User: The target is a DUF86 domain-containing protein from bacteria, and the chain shown may be only one domain of it. The binder is a nanobody, a single antibody domain that makes contact mainly through three loops, CDR1 to CDR3.
Target sequence: MVKHSLLTAKMMMAEEFIGRVREKLPASFATFETDRDLQDLVLFNLIQAIQTCVDIAAHIISDERMGAAGSMNEFFYRLQEKGVITVDLTQRLVKAVGFRNVCVHGYLDLDFNVAYQAAATGITDLEDFLAAVVRRYLS
Starting nanobody, the first parent: QVQLVESGGGLVQPRGSLRLSCAASGFIKSIHKVSWYRQAPGKEREMVSTIRSTTGITNYSDSVKGRFTISRDNAKNTVYLHMNSLKPEDTAVYYCNANGGSSGPWGQGTQVTVSS

This is the structural model for those sequences.
């Protein structure tokens, strides 16, 4: 049975990226604002963390045969429908996907104050997602 | 800054048991995983076991699977390595590490000696 070993591997990847954001995000925006290397390091790991959480959701939907989904947001809505995650957490994850898309498509024009706030608050949303998956599938 | 302190090492007979502790202090919210490594004389340092903070997922090297158990007490900010069925090959200095590899802090190590 490969389902849980593959899920576990993706969960470890997501936690690694989230952990790098927690490790590298400075305590003040002033430090973040003036350090391009730090901006890139933090935002790369945040983007990867969000993507890996999307991949986890897609994997669960496929393994549990919850039906087809055509977008990143649909994966989280499908998990909500099946009771894996709450309405509130779903809305926070959809916002995280929105931020990830802004980063991917407009990185050079990114408002780094907005990016700092997304990193500072968004990693808790991703951790809550991982905790929900652990409670349902790995506990 | 994060500080790690190992304890619990000692001399033990083959097939004996020992519990190592890794106490964390400082900015512990930055810790997303804690790993135990060991280094025997003349050998490279090797990973023994890892526990992750959010998911609780653990990993073990093949050489210790089924004999060692890693656990965490969040109230004490301490990670334990329960070592059972000890063998002379387990003799080493045991180190704990936060967040993996050269970038994370290391403790100073605790000696485990299994008599032959």
């Amino acid at each position: 049975m490969v389902k849980h070993s593959l899920l576990t591997a993706k969960m470890m990847m997501a936690e690694e990226f989230i952990g790098r954001v927690r490790e590298k995000l400075p305590a003040s925006f002033a430090t973040f604002e003036t350090d391009r290397d730090l901006q890139d390091l933090v935002l790369f790991n945040l983007i990867q963390a969000i993507q890996t959480c999307v991949d986890i959701a897609a994997h669960i939907i496929s393994d549990e045969r919850m039906g087809a989904a055509g977008s990143m947001n649909e994966f989280f809505y499908r998990l909500q429908e099946k009771g894996v995650i709450t309405v509130d957490l779903t809305q926070r994850l959809v916002k995280a996907v929105g931020f990830r898309n802004v980063c991917v498509h407009g990185y050079l024009d990114l408002d780094f104050n907005v990016a700092y706030q997304a990193a500072a608050t968004g990693i808790t949303d991703l951790e809550d997602f991982l905790a929900a998956v652990v409670r349902r599938y790995l506990s | 800054q994060v500080q790690l302190v190992e304890s619990g090492g000692g001399l033990v007979q083959p097939r004996g048991s020992l519990r190592l502790s890794c106490a964390a202090s400082g900015f512990i919210k930055s810790i997303h995983k804690v790993s135990w490594y060991r280094q025997a004389p003349g050998k490279e340092r090797e990973m023994v076991s890892t526990i992750r903070s959010t998911t609780g997922i653990t990993n073990y090297s093949d050489s210790v699977k089924g004999r060692f158990t890693i656990s965490r007490d969040n109230a004490k900010n301490t990670v334990y390595l329960h070592m059972n069925s000890l063998k002379p090959e387990d003799t080493a200095v045991y180190y704990c590490n936060a967040n993996g590899g050269s970038s994370g802090p290391w403790g100073q190590g605790t000696q485990v000696t299994v008599s032959s």
Where does the nanobody sit?

Advisor: On a helical surface of the target. One stretch runs from Thr8 to Glu23 and mixes apolar residues (Met11, Met12) with acidic ones (Glu15, Glu16, Glu23); another brings Glu127, Leu130 and Val134. In the starting model, CDR1 and CDR2 of the binder make most of the contacts. Both chains are numbered sequentially as shown. Everything said here about structure or binding comes from a prediction model, not from a laboratory measurement. A mutant becomes the new parent only if it is predicted to bind better.

User: Take Thr54Asp+Asn59Thr, both in CDR2. Would you expect this pair to destabilise the binder–target complex?

Advisor: Yes, the complex is predicted to be strongly destabilised, and the model loses its trusted binding pose. In the parent, Thr54 hydrogen-bonds to target Glu15 through both backbone and side chain, and packs against Glu15 and Glu127. Asn59 only grazes Met12. Aspartate probably suffers by bringing negative charge towards two glutamates, though the paired mutations cannot be separated.

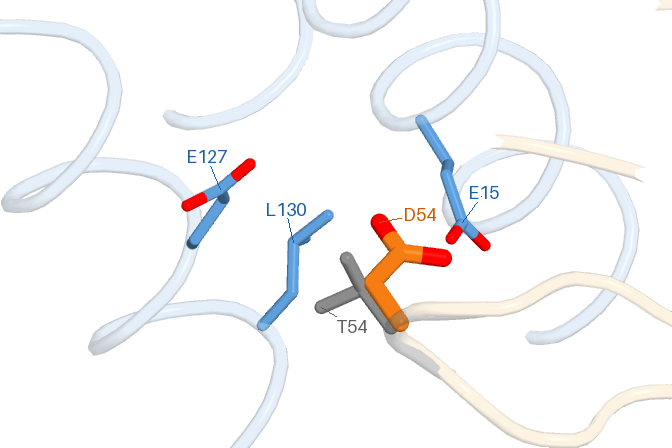
Thr54Asp in close-up, laid onto the parent's pose, with the parent side chain gray, the new one orange, and target residues Glu15, Glu127 and Leu130 blue. In every panel, a dashed line is a polar contact in that particular model; a bond that most other predictions lack is treated as absent in the text.

User: Is the Lys33Leu+Arg52Thr mutant, changed in CDR1 and CDR2, predicted to strengthen or weaken binding to the target?

Advisor: Predicted to weaken it, by a large margin. The parent's Lys33 forms a salt bridge with target Glu16, while Arg52 packs against Met12 and Glu15. Leucine cannot form a salt bridge, and threonine is shorter and uncharged. Either loss might matter, but this mutant doesn't say which does, and it has no reliable pose to inspect.

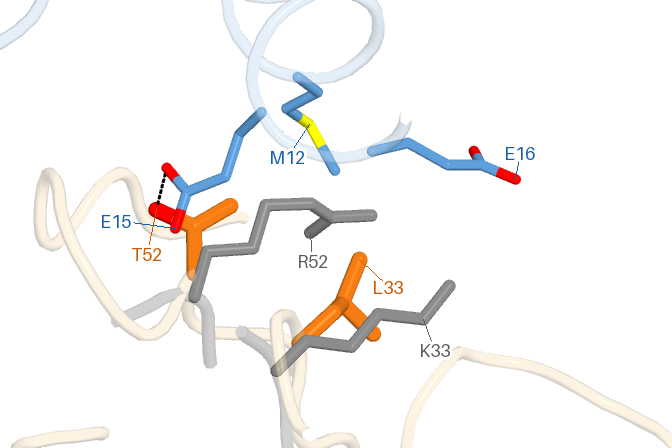
Lys33Leu and Arg52Thr, with target residues Met12, Glu15 and Glu16.

User: Would Arg52Asn+Asn99Lys, in CDR2 and CDR3, be a gain or a loss for binding to the target?

Advisor: A large loss, according to the prediction. Arg52 again gives up its packing on Met12 and Glu15, here for a shorter, neutral asparagine. Asn99 has only a marginal contact with target Glu23, where a lysine might have been expected to suit the opposite charge. Any such benefit doesn't rescue the pair, and the contacts don't reveal how the blame divides.

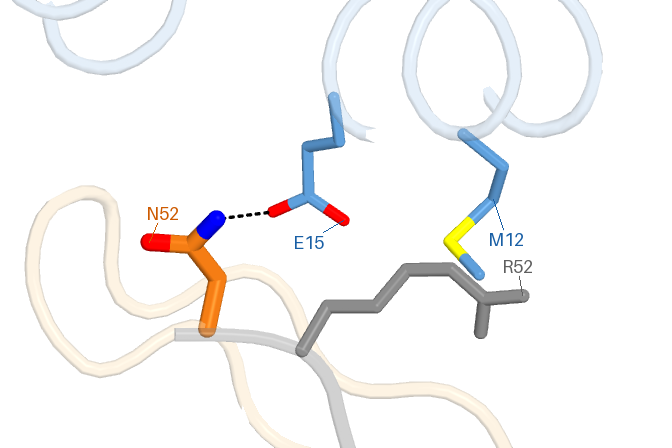
Arg52Asn, with target residues Met12 and Glu15.

User: Would you expect Ser30Thr, in CDR1, to destabilise the complex?

Advisor: No, predicted stability stays about the same, so the parent is kept. Ser30 lies at the rim of the interface, with a faint contact to target Glu23; Thr30 has an equally faint one to Arg22. Both side chains are small and polar, which probably explains why so little changes.

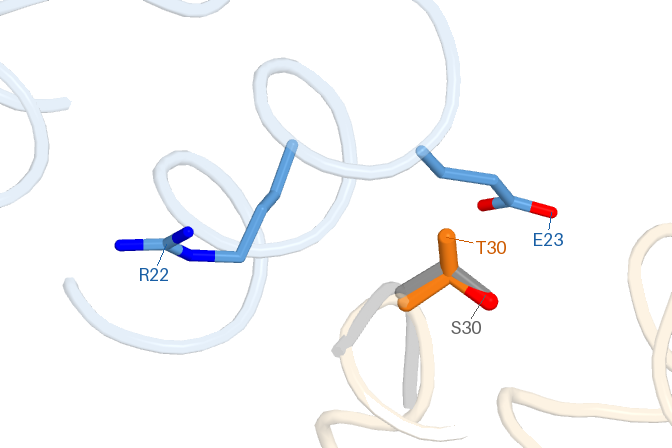
Ser30Thr, with target residues Arg22 and Glu23.

User: Back in CDR2, is the Thr54Lys mutant predicted to strengthen or weaken binding?

Advisor: Predicted to weaken it greatly. Thr54 sits beside target Glu15 and Glu127, so a positive charge looks attractive on paper, yet the model finds no dependable pose. Charge attraction is evidently not enough here. Lysine's length may be the difficulty at a position where threonine packs closely, but that is an inference.

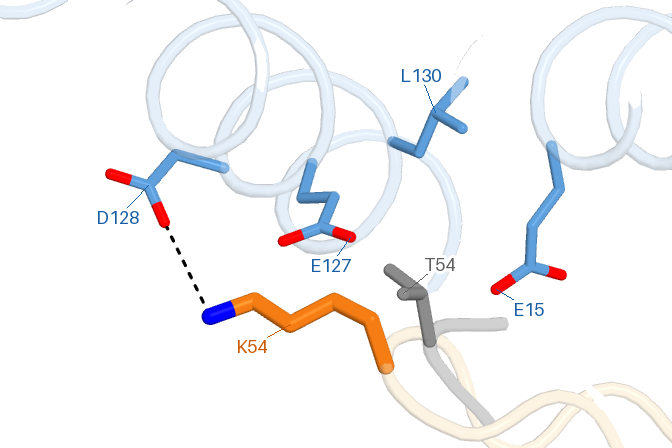
Thr54Lys, with target residues Glu15, Glu127, Asp128 and Leu130.

User: Would Lys33Ser, in CDR1, be a gain or a loss?

Advisor: A loss, and a large one in the prediction. This mutation stands alone, so the effect belongs to position 33. Lys33 pairs its positive charge with target Glu16; serine is short and neutral and cannot replace that salt bridge. Losing it is the likely reason the predicted binding mode falls apart.

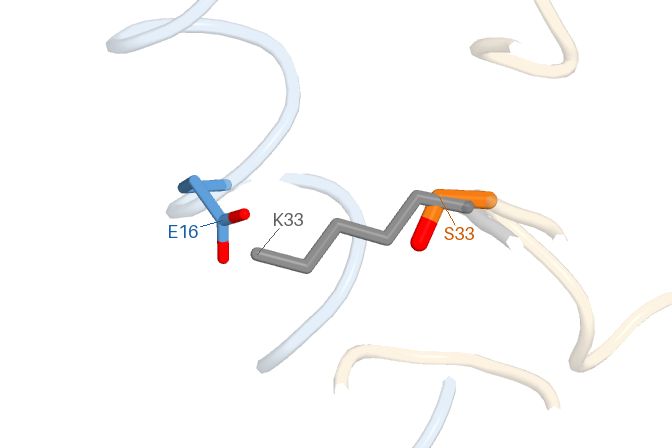
Lys33Ser, with target residue Glu16.

User: Would you expect Ser30Lys+Arg52Ser, spanning CDR1 and CDR2, to destabilise the complex?

Advisor: Yes, it is predicted to be heavily destabilised. Serine is too small to keep up Arg52's packing on target Met12 and Glu15. At position 30, lysine places a positive charge near Arg22 as well as Glu23, so its effect is hard to call. The two mutations came together, and neither can be singled out.

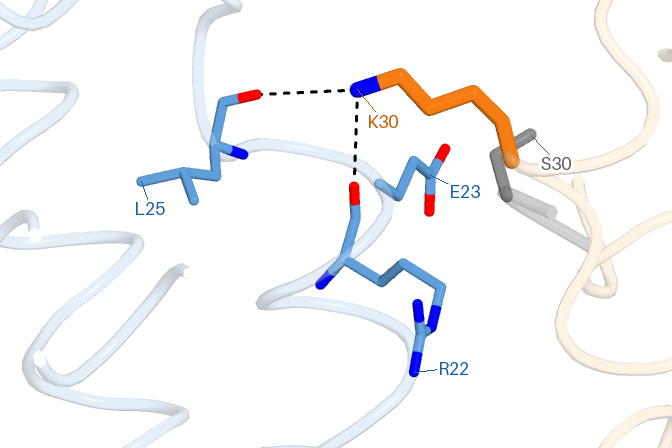
Ser30Lys, with target residues Arg22, Glu23 and Leu25.

User: Is the Ser103Arg mutant, in CDR3, predicted to strengthen or weaken binding?

Advisor: Neither; predicted binding stays about the same, and the parent remains. Ser103 has no lasting contact with the target, and neither does Arg103. Even a long, charged side chain seems to have little influence when it finds no stable partner.

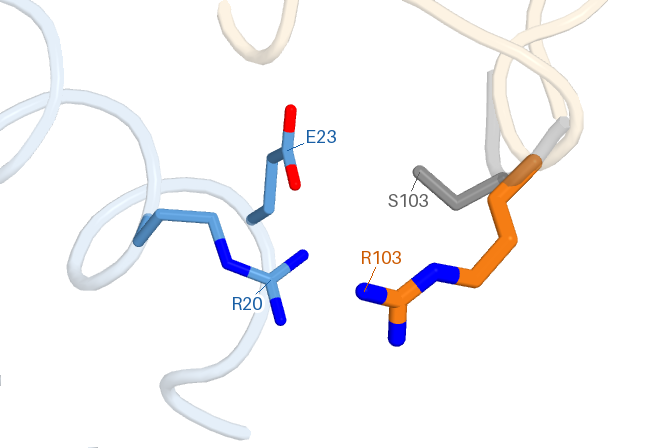
Ser103Arg, with target residues Arg20 and Glu23.

User: Would Ser53Ile+Ile57Val, two mutations in CDR2, be a gain or a loss?

Advisor: A loss, predicted to be large. The backbone of Ser53 hydrogen-bonds to target Glu15, and Ile57 packs on Thr8 and Met12. Valine is slightly smaller than isoleucine and may fill that apolar contact less well, while Ile53 puts an apolar side chain in a polar setting. Which mutation does the harm remains open.

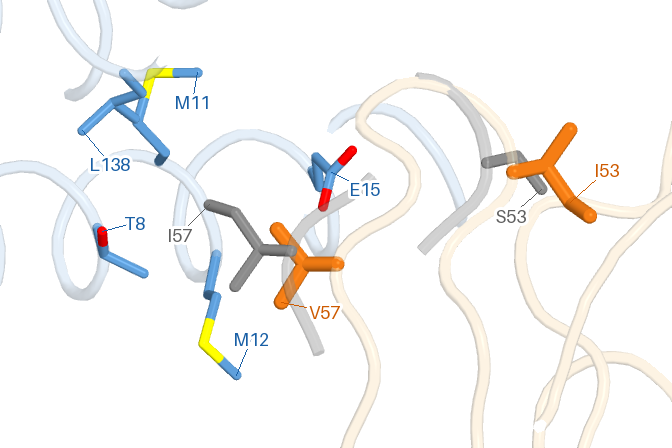
Ser53Ile and Ile57Val, with target residues Thr8, Met11, Met12, Glu15 and Leu138.

User: Would you expect Asn99Leu, in CDR3, to destabilise the complex?

Advisor: Yes, the complex is predicted to be strongly destabilised. That is surprising from the contacts, since Asn99 merely brushes target Glu23 in the parent. Leucine is apolar and a poor match for a charged glutamate, but so slight a contact doesn't really account for so large a drop.

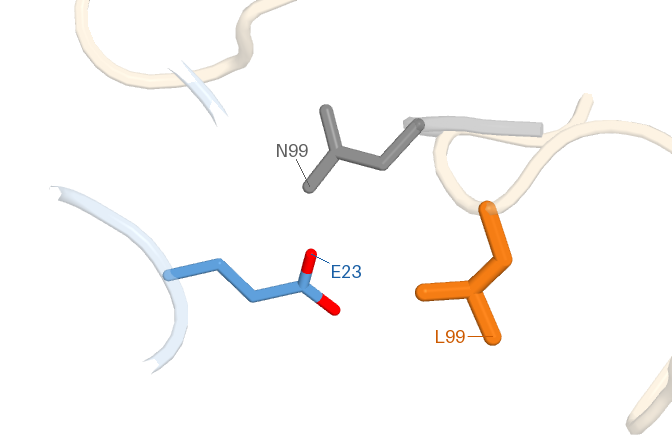
Asn99Leu, laid onto the parent's pose, with target residue Glu23.

User: Is Ser102Ala, also in CDR3, predicted to strengthen or weaken binding?

Advisor: Neither; the prediction is nearly unchanged, and the parent is retained. Residue 102 makes no steady contact with the target as serine or as alanine. Removing one small hydroxyl group there probably costs nothing because the target wasn't using it.

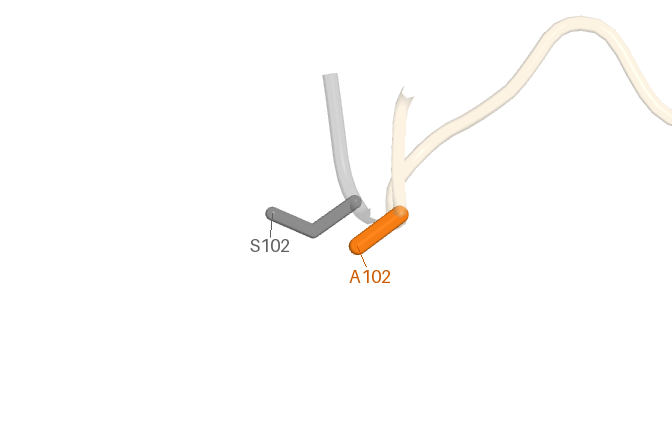
Ser102Ala, with no target residue close enough to be drawn.

User: Would Arg52Tyr, in CDR2, be a gain or a loss?

Advisor: A gain in predicted binding, so Arg52Tyr is carried forward into the new parent. Tyr52 keeps the packing on target Met12 and Glu15, then adds packing and a hydrogen bond with Glu16. Lys33 now packs on Glu16 too, while Thr55 gives up its packing on Glu15. Tyrosine probably suits this mixed patch because its aromatic ring can cover the methionine while its hydroxyl serves the acidic side.

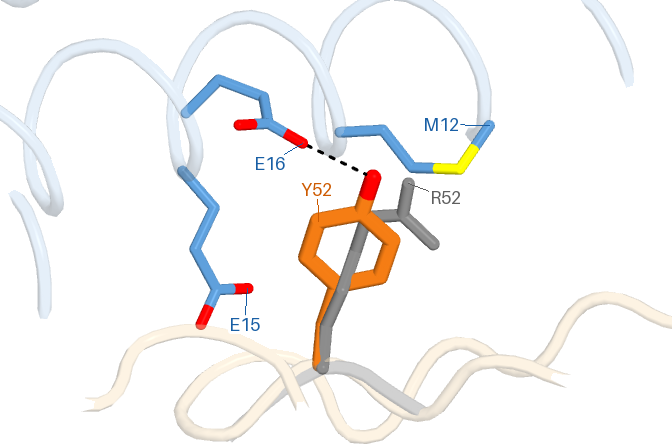
Arg52Tyr, with target residues Met12, Glu15 and Glu16.

User: With Tyr52 in the parent, would you expect Thr54Val to destabilise the complex?

Advisor: No, the complex is predicted to be more stable, and Thr54Val joins the parent. Val54 loses the side-chain hydrogen bond to target Glu15 but keeps the backbone one, along with the packing on Glu15 and Glu127. The likely reading is that a compact, uncharged side chain fits here, and that the threonine hydroxyl was dispensable.

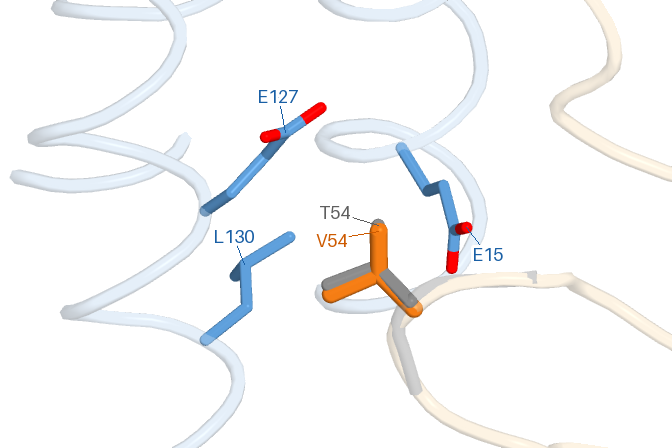
Thr54Val, with target residues Glu15, Glu127 and Leu130.

User: Is the Tyr52Trp+Thr55Phe mutant, both in CDR2, predicted to strengthen or weaken binding?

Advisor: Predicted to weaken it severely. Tyr52 packs on target Met12, Glu15 and Glu16 and hydrogen-bonds to Glu16. Thr55 packs on Met11, Leu130 and Val134 and hydrogen-bonds to Glu15 through backbone and side chain. Phenylalanine cannot make that side-chain hydrogen bond, and both replacements are bulkier, so crowding is plausible. The pair leaves their separate effects unknown.

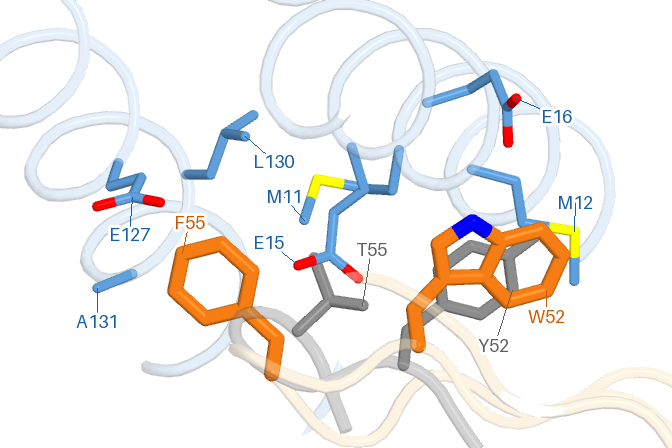
Tyr52Trp and Thr55Phe, with target residues Met11, Met12, Glu15, Glu16, Glu127, Leu130 and Ala131.

User: Would His32Tyr+Ser53Arg, in CDR1 and CDR2, be a gain or a loss?

Advisor: A gain, by prediction, and both mutations enter the parent. His32 packs on target Glu15, Glu16 and Gly19 and hydrogen-bonds to Glu16; Tyr32 keeps all of this except the Glu15 packing. Arg53 retains the backbone hydrogen bond to Glu15 and adds a salt bridge with Glu127, despite lying near the like-charged Arg22. Ile57 also gains packing on Met11, and Asn99 on Glu23. The new salt bridge is a reasonable source of the improvement, but the mutations were not tested apart.

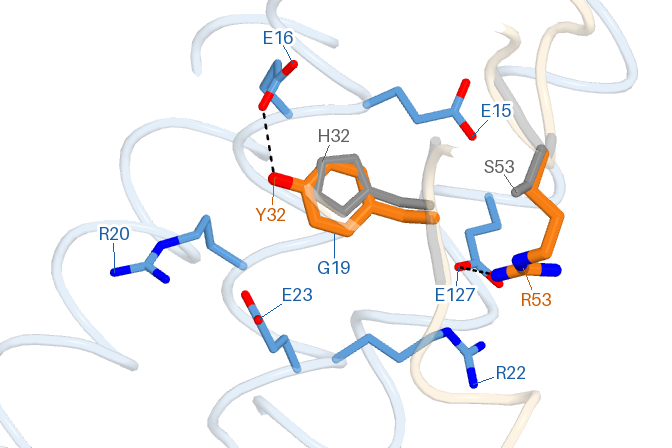
His32Tyr and Ser53Arg, with target residues Glu15, Glu16, Gly19, Arg20, Arg22, Glu23 and Glu127.

User: Would you expect Tyr52His, in CDR2, to destabilise the complex?

Advisor: Yes, strongly, according to the prediction, so the parent keeps Tyr52. His52 still packs on target Met12 and Glu15 and still hydrogen-bonds to Glu16, but no longer packs on Glu16. Elsewhere, Tyr32 loses its hydrogen bond to Glu16, Ile57 its packing on Met11, and Asn99 its packing on Glu23. Histidine's smaller ring probably covers less of the surface, and the neighbouring contacts loosen with it.

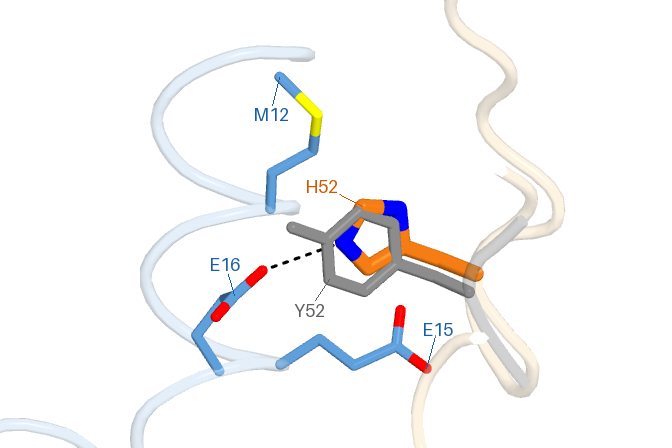
Tyr52His, with target residues Met12, Glu15 and Glu16.

User: Which design is the best overall, and what does this target want from a binder?

Advisor: The best is the parent carrying His32Tyr, Arg52Tyr, Ser53Arg and Thr54Val, predicted to bind far better than the starting nanobody.
Final nanobody: QVQLVESGGGLVQPRGSLRLSCAASGFIKSIYKVSWYRQAPGKEREMVSTIYRVTGITNYSDSVKGRFTISRDNAKNTVYLHMNSLKPEDTAVYYCNANGGSSGPWGQGTQVTVSS

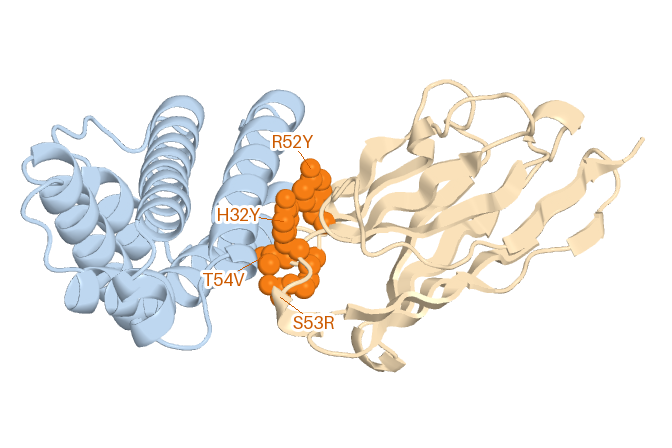
The whole final complex, target pale blue and binder pale orange, with the side chains that differ from the start as orange spheres.

User: And the lessons, position by position?

Advisor: The predictions favor a binder that answers the target's acidic residues while covering its apolar ones. Position 33 calls for a positive charge facing Glu16: serine alone is predicted to be very costly, and leucine fails in a pair. Position 52 favors tyrosine, which serves Met12, Glu15 and Glu16 together. Histidine falls well short, while small polar residues and tryptophan fail only in company, so their own effects are less certain.

Position 54 wants something compact and uncharged. Valine improves on threonine, lysine is predicted to be harmful, and aspartate is suspect from a paired mutant. Arginine at 53 and tyrosine at 32 look favorable together, with Arg53 reaching Glu127, but their shares are unknown.

Thr55 and Ile57 are best left alone, since both hold useful contacts and the only changes there came in losing pairs. Asn99 also deserves caution: leucine is predicted to hurt badly, for reasons the contacts don't explain. Ser30 tolerates threonine, and the changes tried at 102 and 103 hardly matter. Above all, avoid giving up the positive charge opposite Glu16, and don't assume that any positive charge near a glutamate will help.